Minibinder design against Acinetobacter hypoxanthine phosphoribosyltransferase

Target sequence: MNTLNEEINLLFTENEIKCRIKEISSSLNQTYANSDNIVVIGVMSGAINFTVDLAKELDYPIVMDWISISSYREGDRQGELLLLKDIEVDVEDKHLIVVEDILDTGRTLNFIKDLLIARNPKSLRFCVLLNKVGTQKIPFSPDYVGFHLNDVHWVGGYGIDFKQRYRNLKNIYKINISPK

Starting binder, 64 residues: MDVKNLTREQVIEFLEAFKKKHPGEKDVRRTEALIRVVKVSGDFEVVQKKFIKLLPAYREFLLQ

Predicted starting complex, target first:
């Protein structure tokens, strides 16, 4: 029996997301206007929607690839990161754009940053859809931010899940949990 | 030396030695980033296998 109530409240509509993506892509298109060898790397699975929609707005050829990171949740291994799926393409001397759904503690993005720096890319930039303000435990400075969130614990929608639900919703919602 | 059989600590020692012998900014940056990855990886075996694939120069340094 479920003893918790979940309520969802609209944060960003599909249209607001699309408009913000066009602003970010305009900046990216200026940055890479005369560049070759551009690789867009989406972080699975939460950033799938954002990565695909952003990529459609880039007006130069790109290679798309994906990386998947998980973390240990057990006692003495807590905080250790698992590389579940690495990128498949060679990135040495290429321009990399990493696309993530949520910047929270900074652990995952710092791990990805170090993993890619070790491969000697020509450039490395990070685009995050949602930045949770004030939650970082390891500092991380993204190059592009879709939206800043204040006092929002859980979100879902637009490919982002909460307990494996809500990924297929078109909008982004705040999820509030209370006792029944 | 077979990188697949090194412990996490041995891989870190190897990377520190490589950094000392290759003080160029790019080599130091790459090597320090890899040290940080090795320190926090929960699936070290997967990272260990990719170590040589990522940086062929490390394989050559190890085989000396």
């Amino acid at each position: 029996m479920n003893t918790l109530n979940e309520e969802i409240n609209l944060l960003f509509t599909e249209n607001e997301i699309k408009c913000r993506i066009k602003e970010i892509s305009s900046s990216l298109n200026q940055t890479y206007a005369n560049s070759d060898n551009i690789v867009v790397i989406g972080v699975m699975s939460g950033a799938i929607n954002f990565t695909v929609d952003l990529a459609k707005e880039l007006d130069y050829p790109i290679v798309m690839d994906w990386i998947s990171i998980s973390s240990y949740r057990e006692g003495d291994r807590q905080g250790e990161l698992l590389l579940l799926k690495d990128i498949e393409v060679d990135v040495e001397d290429k321009h990399l754009i990493v696309v993530e759904d949520i910047l929270d503690t900074g652990r995952t993005l710092n791990f990805i940053k170090d993993l890619l720096i070790a491969r000697n890319p020509k450039s490395l930039r990070f685009c995050v859809l949602l930045n949770k303000v004030g939650t970082q435990k390891i500092p991380f400075s993204p190059d592009y931010v879709g939206f800043h969130l204040n006092d929002v614990h859980w979100v879902g929608g637009y490919g982002i899940d909460f307990k494996q639900r809500y990924r297929n919703l078109k909008n982004i919602y705040k999820i509030n949990i209370s006792p029944k | 030396m077979d990188v697949k059989n090194l412990t996490r600590e041995q891989v870190i020692e190897f990377l520190e030695a490589f950094k000392k012998k290759h003080p160029g900014e790019k080599d130091v940056r790459r090597t320090e980033a890899l040290i940080r990855v090795v320190k926090v990886s929960g699936d070290f075996e997967v990272v260990q296998k990719k170590f040589i694939k990522l940086l062929p120069a490390y394989r050559e340094f190890l085989l000396q």

The site on this hypoxanthine phosphoribosyltransferase combines a helix, presenting F111, D114, L115, I117, A118 and R119, with a neighbouring strand around L81 to L83. Helix 2 of the binder lies against the target helix, where A33, L34, V37 and V40 supply nonpolar packing and R36 forms a salt bridge with target D114. The backbones of binder V40 and G42 hydrogen-bond to that of target L81. From helix 3, binder K50 pairs with target D86, and binder L54 rests on target R119. All structures and outcomes here are computed, and none comes from an assay.

When V40E is introduced into the starting design, predicted binding to the target is weakened. The valine, at the end of binder helix 2, sits against the ring of target F111. A charge may suit that surface less well, but the variant cannot be placed reliably on the target, so its contacts are unknown.

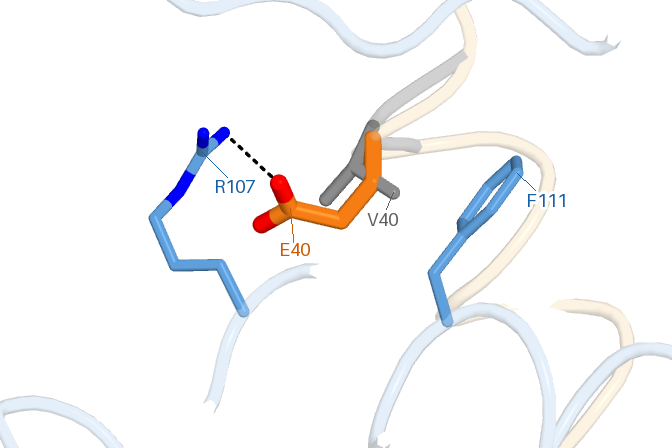
V40E with target R107 and F111, showing the old side chain in gray, the new one in orange and target residues in blue. Each close-up shows one of several predicted models, with close polar atoms joined by dashes; some don't hold up in repeat predictions, and the text doesn't count them.

Binding after K26L and S41N is predicted to be greatly reduced. Binder K26, in helix 2, only grazes target N120, and S41, in the following loop, lightly brushes target E80 and L81. Such faint contacts do not explain the loss, and the variant has no dependable pose that could single out either mutation.

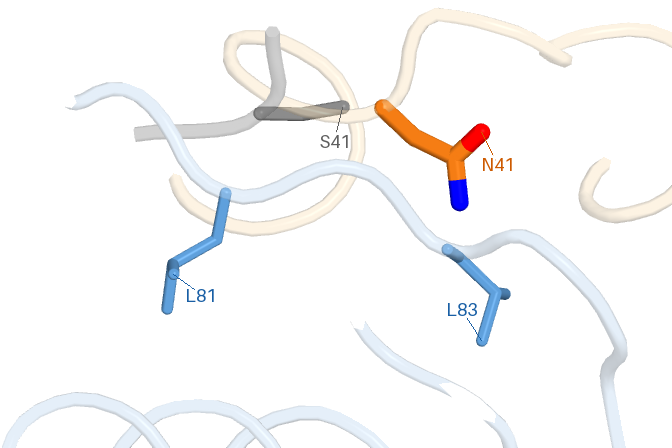
S41N with target L81 and L83.

R29S with R36Y, both in helix 2, is annotated as strongly affinity-reducing in the prediction. Binder R29 lies against target I117, while R36 pairs with target D114. The new binding geometry is uncertain, but serine offers less packing surface and tyrosine cannot form a salt bridge, so either could contribute.

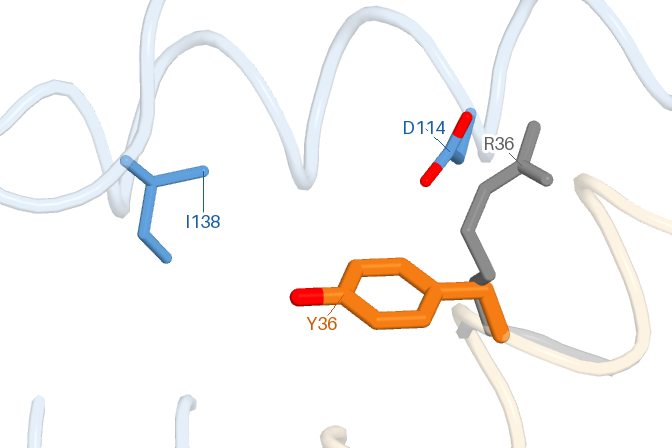
R36Y, laid onto the earlier design's pose, with target D114 and I138.

The predicted affinity class for D43N is improved. The aspartate, in the loop between binder helices 2 and 3, hardly reaches target L81 and L82. Asparagine packs against L82 and hydrogen-bonds to the backbone of target L83, although binder R30 loses contact with target N120. An amide can donate a hydrogen bond where a carboxylate cannot, which probably suits this strand. D43N is carried forward.

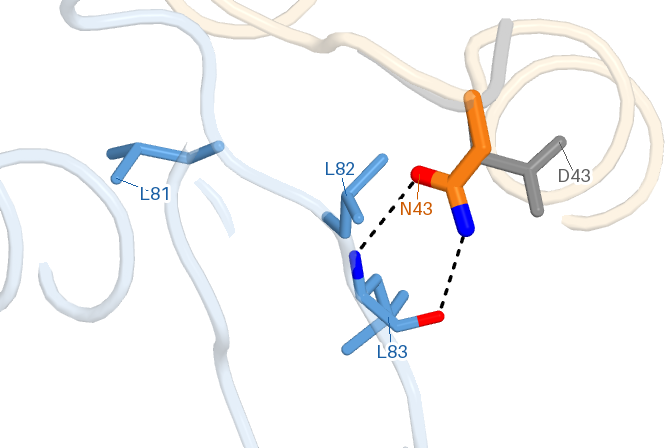
D43N with target L81, L82 and L83.

V40S with G42D makes modelled binding much weaker, and no trustworthy complex emerges. Serine removes the branched side chain that covers target F111. Aspartate replaces the loop glycine whose backbone bonds to target R77 and L81. Glycine fits tight spaces and unusual backbone angles, so its loss may distort the loop, but the two effects cannot be separated.

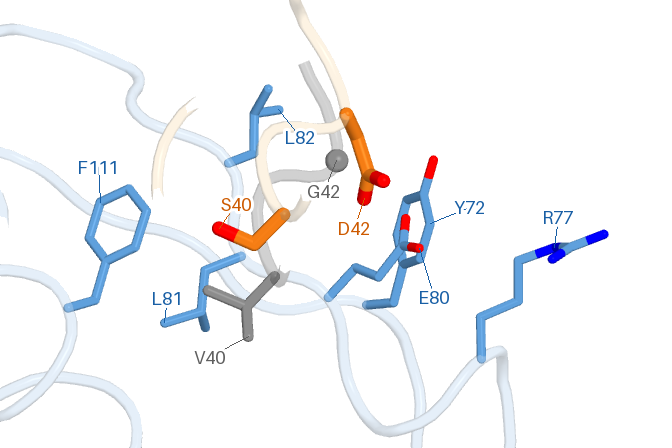
G42D and V40S with target Y72, R77, E80, L81, L82 and F111.

When R36T and L54K are introduced into the running best, predicted binding is greatly weakened. Threonine cannot keep the salt bridge to target D114, and lysine puts a positive charge where a helix 3 leucine meets the positive target R119. Both are plausible costs, though the variant's placement is too uncertain to confirm either.

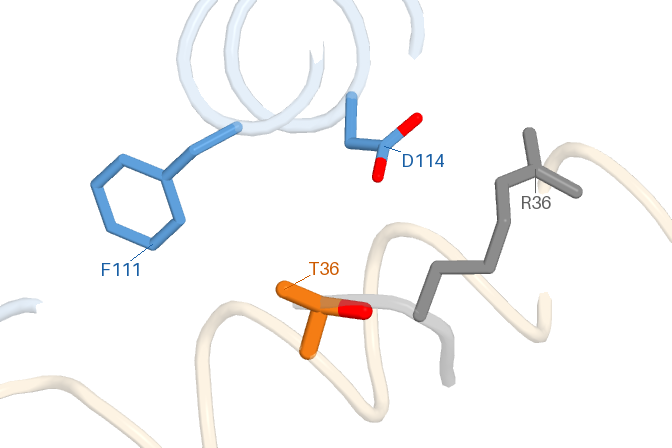
R36T with target F111 and D114.

Binding after V40E, now on the design carrying D43N, is predicted to be reduced. The glutamate keeps the valine's backbone bond to target L81 and its contact with F111, and adds a salt bridge to target R107. Meanwhile, binder G42 loses its hydrogen bond to target R77. The new ion pair may not repay that loss and the cost of partly burying a charge.

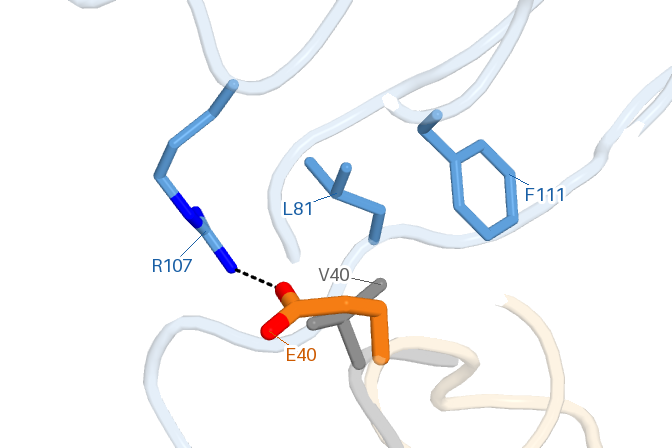
V40E with target L81, R107 and F111.

The computed annotation for N5D is affinity-enhancing. This loop position near the binder's N terminus makes no lasting contact with the target as either residue. Elsewhere, binder V47 gains packing against target L115, while binder L34 and K50 lose theirs against target A118 and D86, respectively. These shifts do not clearly explain the gain. N5D joins D43N in the running best.

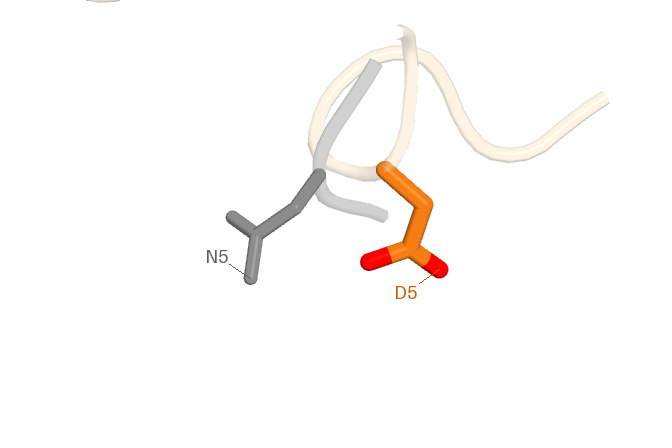
N5D, with no target residue near enough to draw.

For V40E with R59F, the predicted affinity class is severely compromised. Binder E40 again adds the bridge to target R107, and G42 again loses its bond to target R77. The L34 and K50 packing returns, and V47 leaves target L115. Position 59, in binder helix 3, has no stable target contact before or after, so the contacts leave the size of the drop unexplained.

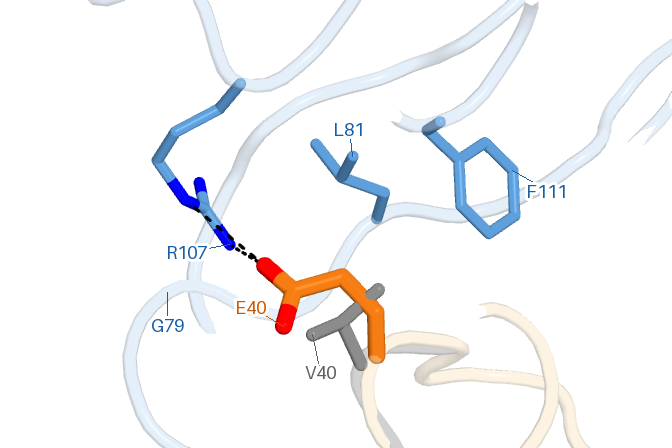
V40E with target G79, L81, R107 and F111.

V40E with P56K makes predicted binding stronger. E40 bridges to target R107 while holding L81 and F111. Binder F51 gains contact with target L115, and the L34 and K50 packing is restored. Lost are the links from binder R8 to target E80, G42 to R77 and V47 to L115.

Neither residue at position 56 steadily touches the target. Proline tends to disrupt helices, so replacing it might let helix 3 seat F51 better, but P56K is not tested alone. Both mutations are carried forward.

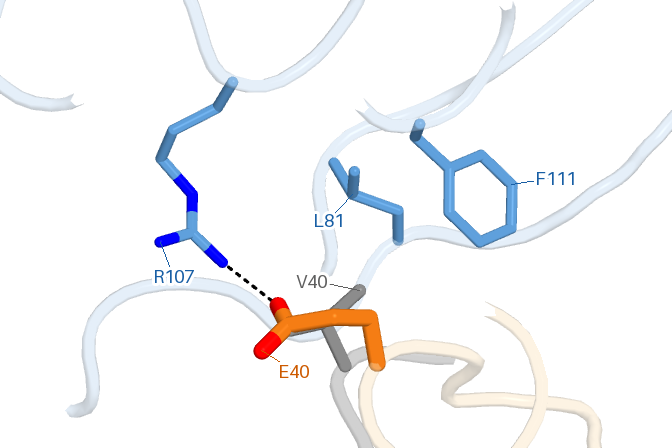
V40E with target L81, R107 and F111.

When R36Q and F51M enter the running best, computed binding is greatly weakened and the pose becomes unreliable. Glutamine lacks the charge with which binder R36 pairs with target D114. Methionine replaces the broad ring that binder F51 lays against target L115, A118 and R119. Either loss could account for the result.

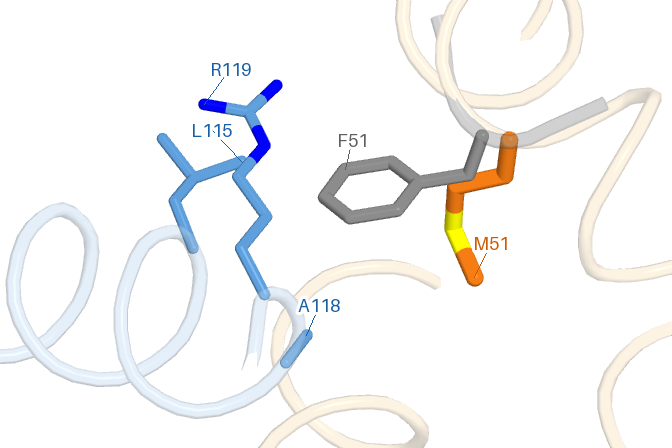
F51M, laid onto the earlier design's pose, with target L115, A118 and R119.

Binding after N43K and F44Y is expected to be sharply reduced. Lysine still packs against target L82 but lacks the asparagine's hydrogen bond to the L83 backbone. Position 44, at the start of binder helix 3, makes no persistent target contact in either form. The missing bond is a likely cause, consistent with D43N, although an indirect effect of the tyrosine remains possible.

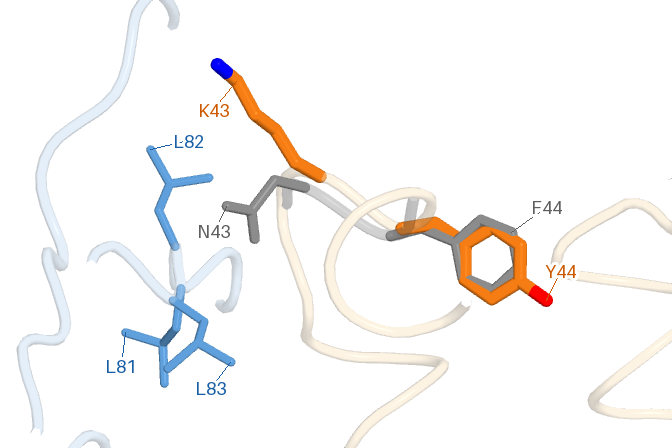
N43K and F44Y with target L81, L82 and L83.

S41A with F61A is annotated as affinity-enhancing in the prediction. Binder S41 by now rests on target F111, and alanine keeps that contact with a nonpolar group that may suit the ring better. Position 61, in helix 3, does not steadily engage the target either way, and binder E40 loses its backbone bond to target L81. The gain cannot be assigned to one mutation, and both are kept.

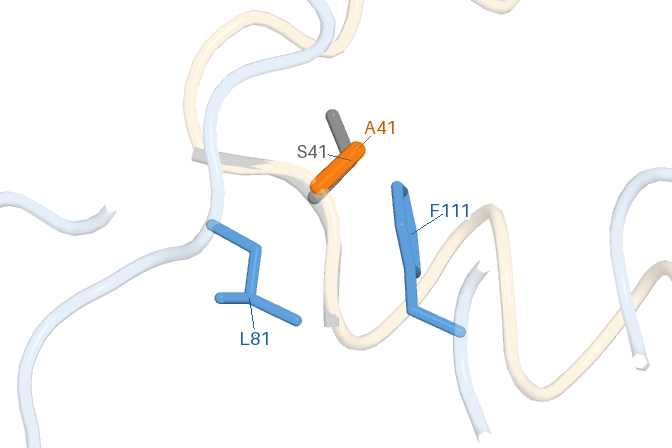
S41A with target L81 and F111.

The predicted affinity class for the reversion E40V is essentially unaltered. Valine gives up the salt bridge to target R107, stays on F111, and gains packing and a backbone bond with target L81. The two sets of contacts appear to balance here, suggesting that the salt bridge is dispensable. The running best retains E40.

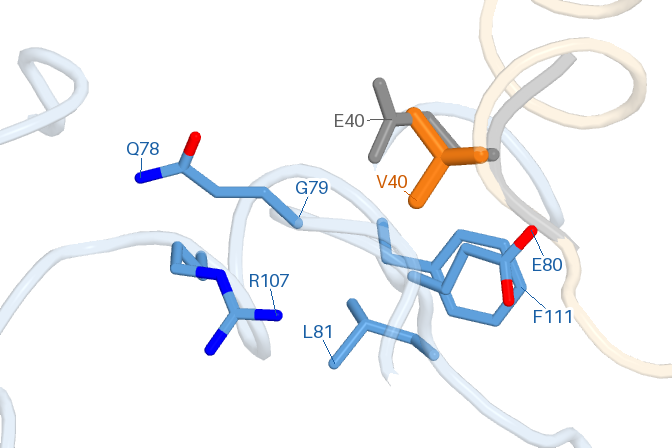
E40V with target Q78, G79, E80, L81, R107 and F111.

V37M makes modelled binding weaker. This helix 2 valine nestles among target F111, D114 and L115, whereas methionine keeps F111 and L115 but loses D114. The longer, more flexible side chain probably fits less snugly between the helices, and V37 stays.

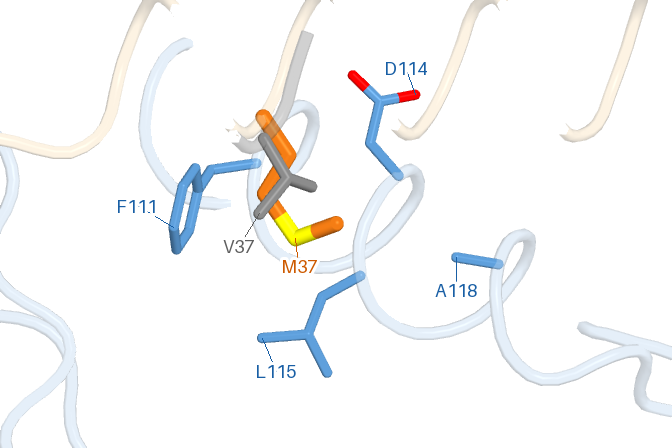
V37M with target F111, D114, L115 and A118.

The best design overall carries N5D, V40E, S41A, D43N, P56K and F61A. It is predicted to bind far better than the start, with a confidently modelled interface.

Final binder: MDVKDLTREQVIEFLEAFKKKHPGEKDVRRTEALIRVVKEAGNFEVVQKKFIKLLKAYREALLQ

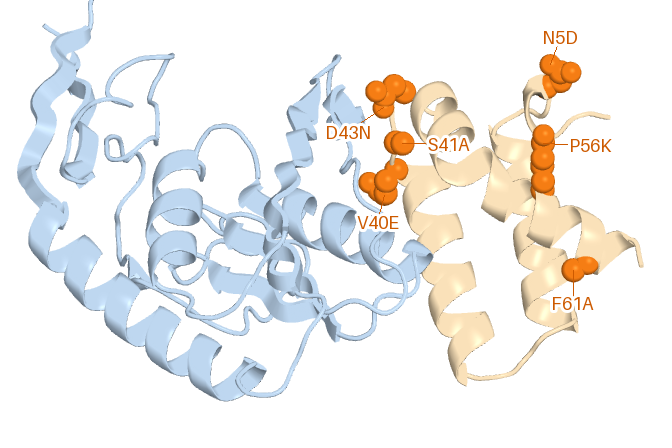
The final complex, with the target in pale blue, the binder in pale orange and side chains that differ from the start as orange spheres.

Against the target helix, the predictions favor compact nonpolar side chains: binder A33 on target D114 and I117, L34 on A118, V37 on F111, D114 and L115, and A41 on F111. Around them, the ring of binder F51 covers target L115, A118 and R119, while binder R29 meets target I117, R30 bonds to the A118 backbone and K50 lies against D86. They also favor keeping binder R36 opposite target D114, since every variant replacing it fares far worse, although each carries a second mutation. Along the target strand, they favor backbone hydrogen bonding, with glycine at binder position 42 meeting L81 and a neutral amide at 43 meeting L83.

Binder position 40 accepts valine or glutamate against target F111 in the final design, but glutamate alone lowers predicted binding in earlier ones. Binder D5, K56 and A61 accompany predicted gains without steady target contacts. The predictions argue against methionine at 37 and, less directly because the mutations come in pairs, against serine at 40, asparagine at 41, aspartate at 42, lysine at 43 and losing the ring at 51.